# Shaping a nanobody against CheW

The target was the purine-binding chemotaxis protein CheW from Oryzihumus.

Target sequence: MNGTRQLSSFTVDDGLFGLDVEHVQEVIRTPRITPVPLAPPAVLGLANLRGQVVTVLDLRTRLGLEPRPGPGAVTVVVRHEGEVVGLVADAPGDVFEVDEDQQDPPPEALTGPPADLISGTCRLPDRLLLVLDVEQAVRVTAPA

Starting nanobody, numbered sequentially rather than by an antibody scheme: EVQLVESGGGLVQAGGSLRLSCVASGITIGNNLMAWYRQPPGNERDWVATIYVFFTSYADSVKGRFTVSRDNAKNTLYLQMNSLEPEDTATYYCWDYLRKIWGQGTLVTVSS

Folding the sequences together gives this model.
């Protein structure tokens, strides 16, 4: 087991979320997004990142929050199993190094759409960081 | 000296309502993950409701009747309990996931 873990963090509203840095290709200002007709609700569209066409998902919508006018300010570019997907969030956060004793499994008490996305929690000095399940976070369709 | 103190419990008739409070001292609960649990007499402590920033979750047995909320200005977590049933009789506890602390509990008794 690793003694430390590095998490790239970002916010949606006042909630703090993170992904292992190994899954984060980059964090960029949200690019121009071309909408896709008939796409699932969380799909904002497609973006061209230096010649690569990337599906862009709205993390707000995945978490069950009401949509906002315009996309969030940052896009977390995620790599998972050879695919690259953008996750739009409100703001970037710090990179955190956390020890095993700061990490907990997802609370059994967390239910519904946000719970399907959370793989664990990390206790920081003044706040809890919710760790996203990368596989669930990049899915084009929401779980039932 | 960090502590959570629940209050608002008491005796209420079935169909009635109560609002429980959990006041934090020595810490700021903020937008962190908090929960309500309850322990019916002679039974284990069961999860009731959870709140984190913008979302809430509820046990099936209380959905539609209970509402968890918080007031950060008062550093207080609330549980509004409506349409109470005798099966809701329990000692109610608040739980802070960040600090792993329980309150001392407040007793709710629902009479038929």

All structures and effects described here are a model's predictions, unverified by measurement.

## The CDR loops and their target patches

Round 1 combined N32Y and F54L, which were predicted to harm binding relative to the starting design, the first baseline. In CDR1, Asn32 had hydrogen-bonded to the backbone of target Asp126 and Leu128. In CDR2, Phe54 had rested on a hydrophobic patch formed by target Phe17, Leu63 and Leu65. The variant could not be placed reliably, and neither swap could be singled out.

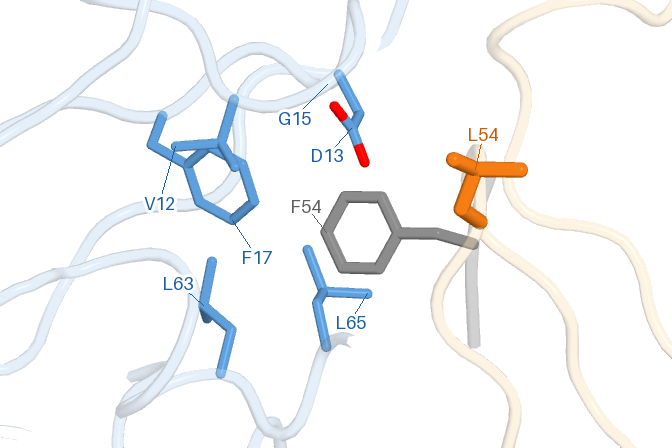
F54L is shown with the old side chain in gray, the new in orange, and target residues including Phe17, Leu63 and Leu65 in blue. Only one of the repeated predictions is pictured each time, with dashes for its possible hydrogen bonds; some don't hold up in repeat predictions, and the text doesn't count them.

Round 2 evaluated F54W with K100R, and the binder was predicted to be about as tight as the baseline, which was retained. Binder Trp54 kept target Leu63 and Leu65 but lost Phe17. In CDR3, Arg100 behaved like the lysine, forming a salt bridge to target Asp104 while lying near the like charge of target Arg123.

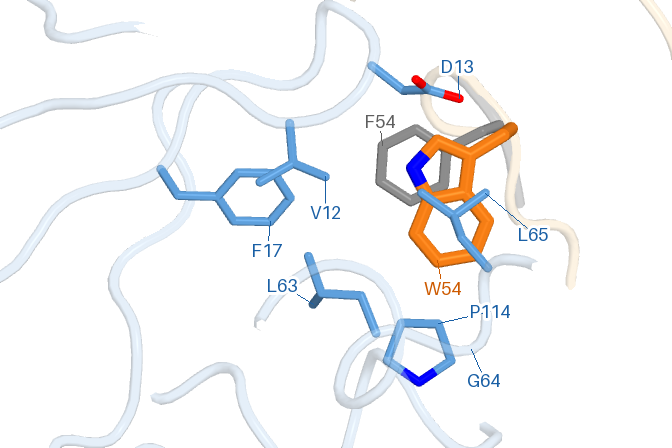
F54W is shown with target Phe17, Leu63, Leu65 and Pro114.

Once N32E, S57N and Y97R were made in round 3, the modeled interaction was severely undermined. Binder Asn32 had bonded to the target backbone, Ser57 had bonded to target Thr111, and Tyr97 had lain against target Pro107. No dependable pose emerged. Adding two charges where neutral side chains had made contact may have been costly.

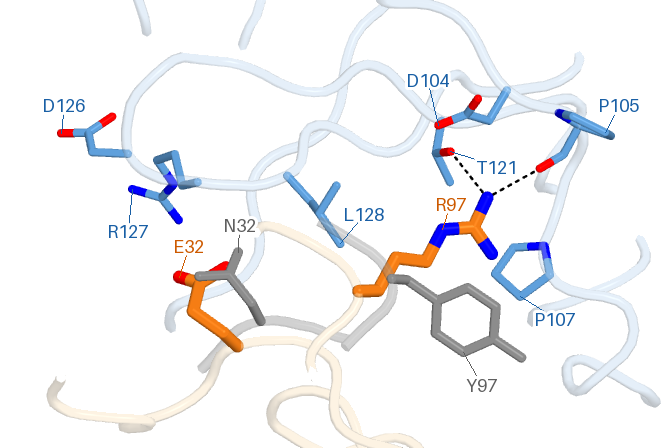
Y97R and N32E are shown with target Pro107, Asp126, Arg127 and Leu128.

When Y52D and S57E were modeled in round 4, the complex was greatly destabilized and its geometry became uncertain. Binder Tyr52 had touched target Gly15 and Leu130 while hydrogen-bonding to the backbone of target Leu16 and Leu128. Aspartate lacks that reach, and both new carboxylates would probably be expensive to strip of water.

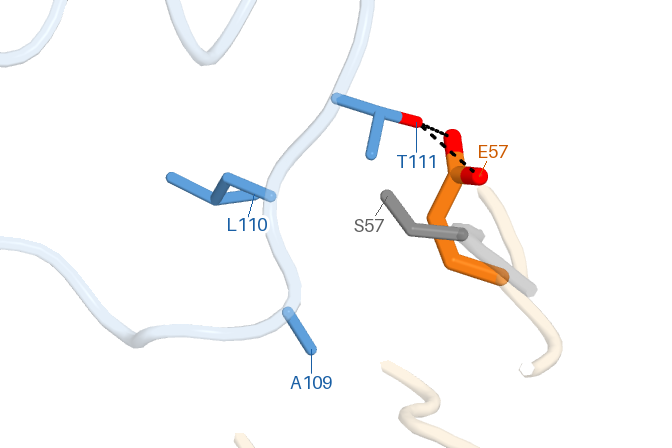
S57E is shown beside target Ala109, Leu110 and Thr111.

For predicted binding, V53N and L98E in round 5 were very harmful, leaving no trustworthy pose. Binder Val53 had leaned on target Asp14 and Gly15, and binder Leu98 on target Arg123, Asp126 and Arg127. Glutamate might seem suited to those arginines, but it may have sacrificed nonpolar packing while approaching an aspartate.

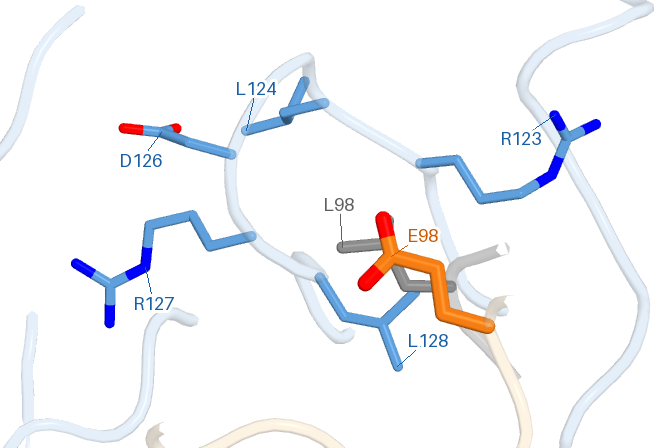
L98E is shown among target Arg123, Asp126 and Arg127.

Round 6 evaluated F54W with S57N, giving a binder expected to be about as tight as the baseline. Binder Trp54 covered the hydrophobic patch and reached target Asp13. Binder Asn57 hydrogen-bonded to target Thr111 and the backbone of target Ala109, suggesting that another neutral polar residue could stand in for serine. Neither swap was kept.

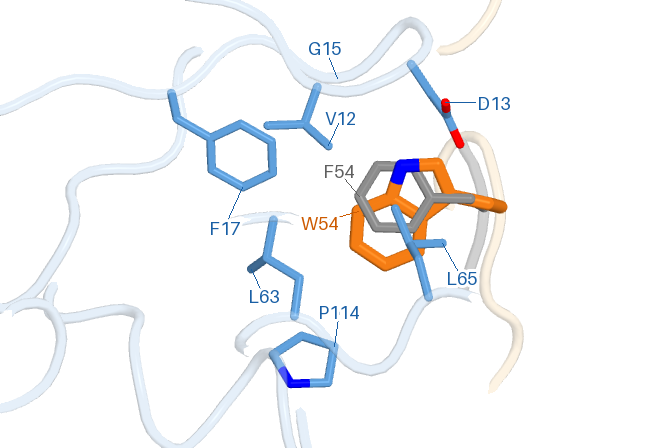
F54W is shown with target Asp13, Phe17, Leu63 and Leu65.

## Around target Asp14 and Leu128

Once N32Y and V53K were made in round 7, the predicted interaction was badly undermined. The lysine replaced a valine next to target Asp14, yet the prospect of pairing charges yielded no credible complex. N32Y had now appeared in two weaker designs, hinting that a bulky ring fitted poorly there, although it was never tested alone.

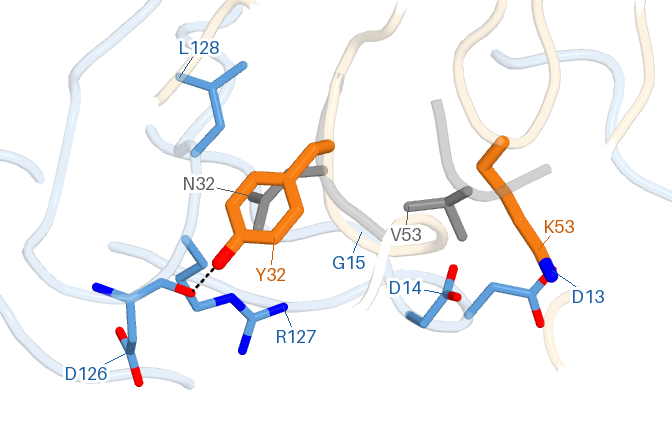
N32Y and V53K are shown with target Asp14, Gly15, Asp126 and Leu128.

When G30K and N31Y were modeled in round 8, the complex was stabilized, and both swaps entered the baseline. Binder Gly30 had made no lasting contact, and Asn31 had only grazed target Asp14. Now Lys30 formed a salt bridge with that aspartate, while Tyr31 lay against target Arg127 and made a backbone-to-backbone hydrogen bond with target Leu128. Binder Tyr97 and Arg99 gained hydrogen bonds too. Together these gains apparently outweighed the loss of binder Asn32's bonds.

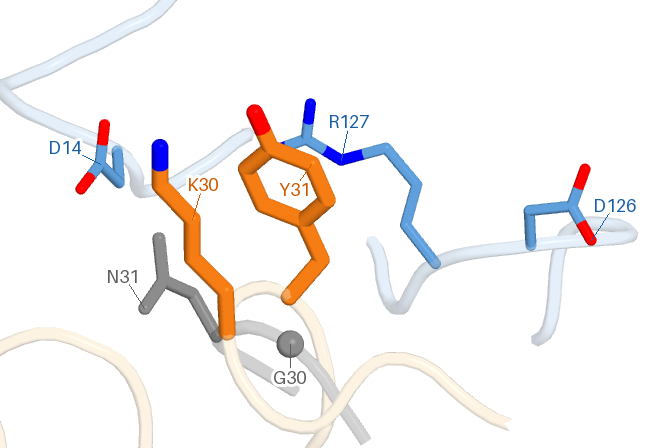
N31Y and G30K are shown with target Asp14, Asp126 and Arg127.

In round 9, K30S, Y31A and L98P were highly detrimental to predicted binding. They removed the charge facing target Asp14, the ring against target Arg127 and the leucine beside target Arg123. Proline could also have distorted CDR3, but without a reliable structure the cause remained unresolved.

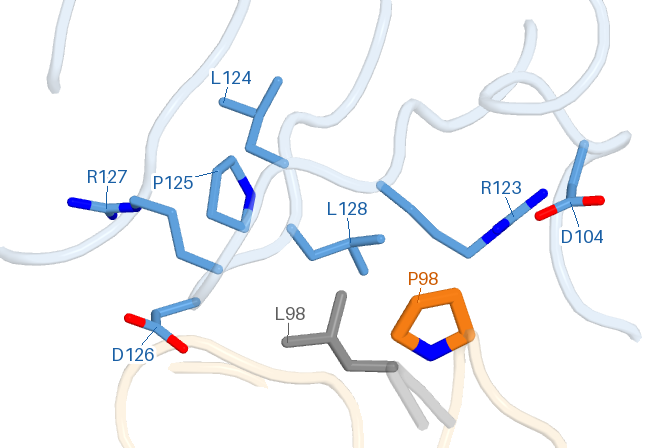
L98P is shown with target Arg123, Pro125, Asp126 and Arg127.

## The CDR2 tip and its neighbors

Round 10 evaluated V53A with K100R, and the resulting binder, predicted to be tighter, became the baseline. Binder Ala53 still touched target Asp14 but no longer Gly15. Binder Arg100 restored the salt bridge to target Asp104, which Lys100 had by then lost, and framework Arg70 gained one to target Asp14. K100R had brought no evident gain in round 2, so the smaller residue at 53 or the altered surroundings may have mattered.

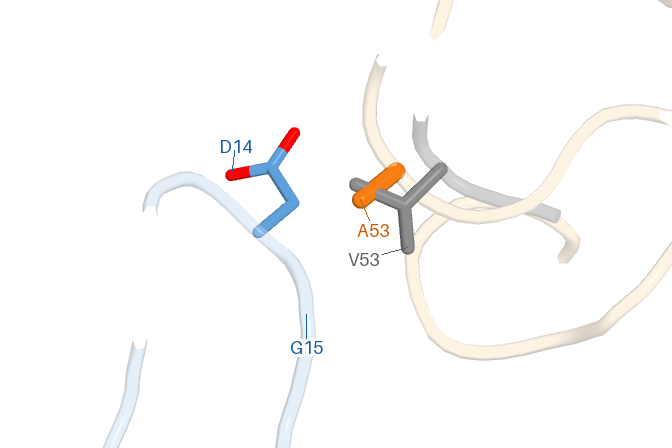
V53A is shown beside target Asp14 and Gly15.

Once A53G, F54W and F55L were made in round 11, the modeled interaction was strengthened, and all three were carried forward. In the preceding baseline, binder Phe55 had occupied the hydrophobic patch, leaving Phe54 against target Asp13. Trp54 now spanned target Val12, Asp13, Gly15, Phe17, Leu63 and Leu65, and hydrogen-bonded to the Leu63 backbone. Binder Leu55 met target Pro114, and Gly53 only brushed target Asp14.

Binder Tyr31 also gained contact with target Asp14, Gly15 and Leu16. Since earlier designs with F54W had merely matched their baseline, the large indole may have needed smaller neighbors to pay off.

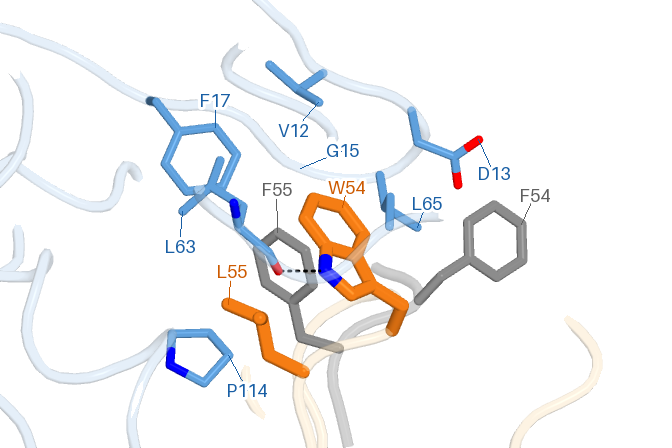
F54W and F55L are shown with target Val12, Phe17, Leu63, Leu65 and Pro114.

When N32D and G53V were modeled in round 12, the complex was destabilized. Binder Asn32 had scarcely reached target Leu128, and Asp32 found no steady partner. Binder Val53 pressed against target Asp14, while binder Tyr31 lost its packing on target residues 14 to 16. The branched valine may have denied the tyrosine a close approach.

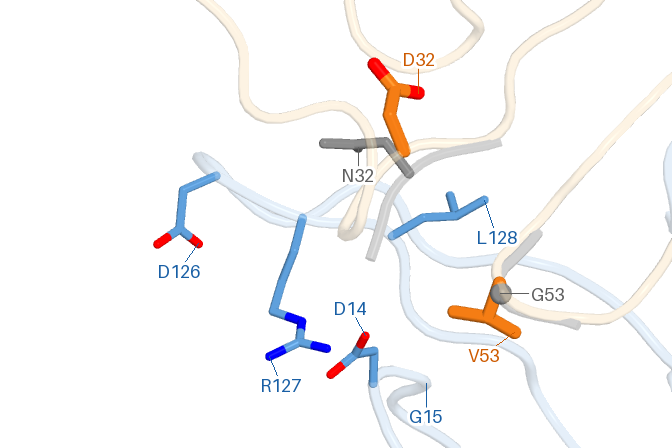
G53V and N32D are shown with target Asp14, Gly15, Asp126 and Leu128.

## The binder's tyrosines and the target backbone

For computed binding, Y52M and S57I in round 13 were very harmful. Binder Met52 still reached target Leu130 but lacked the tyrosine's hydrogen bonds. Binder Ile57 traded a bond to the backbone of target Thr111 for packing on target Leu110 and Thr111, and binder Tyr31 again lost target residues 14 to 16. The added nonpolar contact seemingly could not repay these losses.

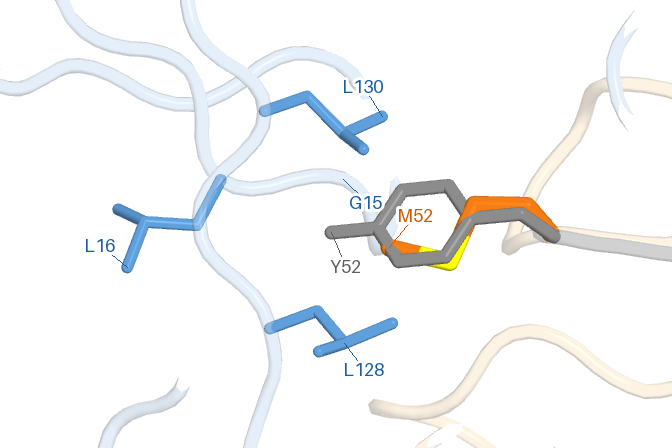
Y52M is shown with target Gly15, Leu16, Leu128 and Leu130.

Round 14 evaluated K30T, Y52R and R99W, giving a binder predicted to be far looser than the baseline, with no convincing pose. The swaps removed the charge paired with target Asp14, put a charge where tyrosine had met target Leu128 and Leu130, and replaced the arginine bonded to the backbone of target Pro125. Any of these could have contributed.

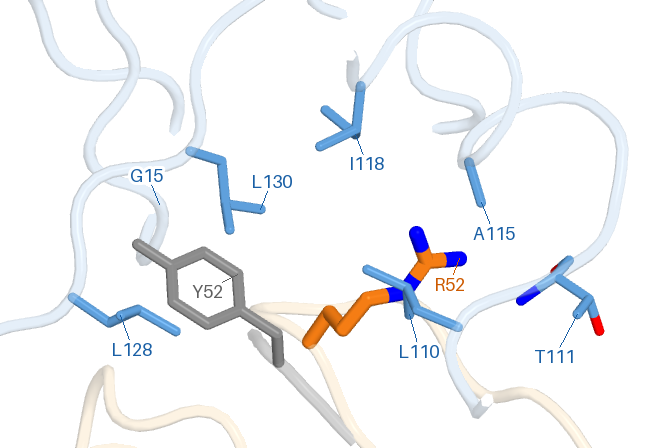
Y52R is laid onto the earlier design's pose, with target Gly15, Leu110, Leu128 and Leu130.

Once Y31A, L33K and S57V were made in round 15, the predicted interaction was sharply weakened, and the binder's placement became unclear. Binder Leu33 had nestled against target Pro107 and Leu128, a nonpolar site probably ill suited to lysine. The other swaps deleted the binder's ring at 31 and its hydroxyl near target Thr111.

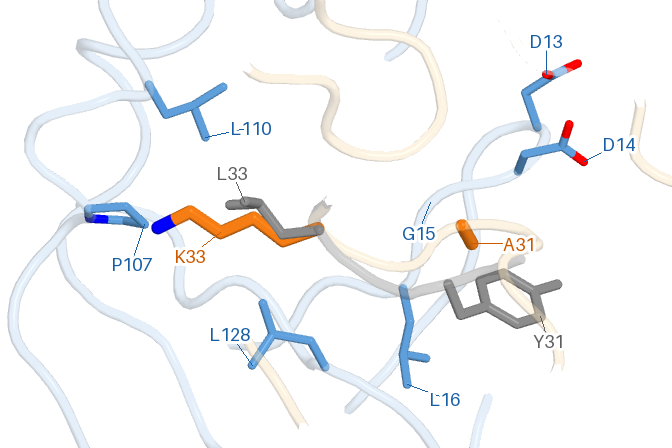
Y31A and L33K are laid onto the earlier design's pose, with target Asp14, Leu16, Pro107 and Leu128.

When Y52H and S57N were modeled in round 16, the complex was strongly destabilized. Binder His52 kept only target Leu130, and binder Tyr31 again lost packing, whereas Asn57 bonded to the backbone of target Ala109 and Thr111. Because S57N had been tolerated in round 6, Y52H was the likelier cause. Histidine was presumably too short to reach the tyrosine's hydrogen-bond partners.

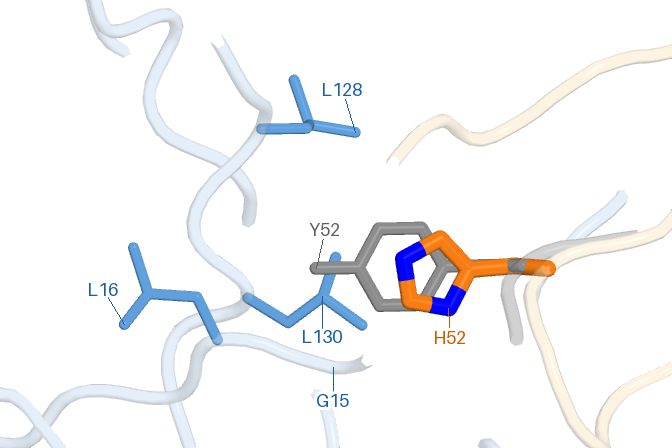
Y52H is shown with target Gly15, Leu16, Leu128 and Leu130.

In round 17, Y31H and R99P were very damaging to predicted binding. Binder His31 touched and hydrogen-bonded to target Arg127 but gave up target residues 14 to 16 and the backbone bond to Leu128. Binder Pro99 lost the bond to target Pro125. The disturbance seemed to spread, since binder Trp54 and Asn72 lost their bonds to target Leu63 and Asp14, respectively.

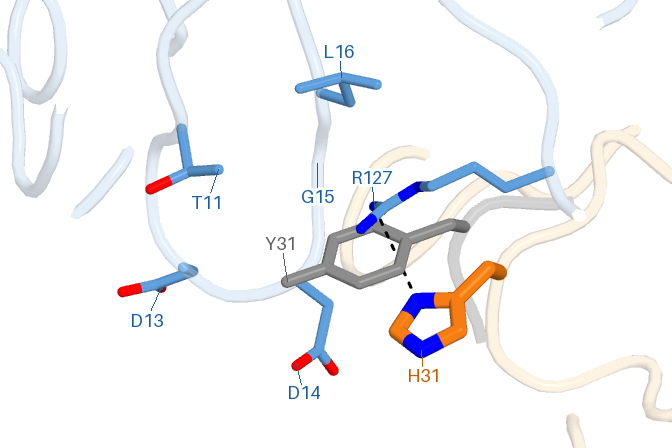
Y31H is shown with target Asp14, Gly15, Leu16 and Arg127.

## The whole interface

The best design came from round 11. It carried G30K, N31Y, V53G, F54W, F55L and K100R relative to the start, and was predicted to bind far better, through a confidently modeled interface.

Final sequence: EVQLVESGGGLVQAGGSLRLSCVASGITIKYNLMAWYRQPPGNERDWVATIYGWLTSYADSVKGRFTVSRDNAKNTLYLQMNSLEPEDTATYYCWDYLRRIWGQGTLVTVSS

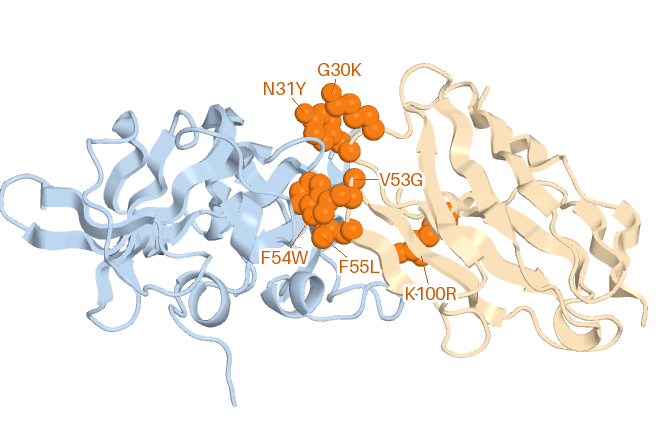
The final complex is shown with the target in pale blue, the binder in pale orange, and side chains that differ from the start as orange spheres.

The predictions favored a binder built around three aromatic residues: Tyr31 against target residues 14 to 16 and Arg127, Tyr52 bonded to the backbone of target Leu16 and Leu128, and Trp54 on the hydrophobic patch, flanked by the smaller Gly53 and Leu55. Around them, they favored positive charge at binder positions 30 and 70 facing target Asp14, nonpolar packing from binder Leu33, Tyr97 and Leu98, a neutral hydrogen-bonding residue at 57, and Arg99 reaching the target backbone. The case for binder Arg100 was less certain, as its salt bridge was absent from the final model.

The predictions disfavored every design that replaced binder Tyr31 or Tyr52, as well as those with charge at 33 or 98, proline in CDR3, tyrosine or an acid at 32, or valine restored at 53. Because swaps always came in groups, each preference at a single position remained an inference.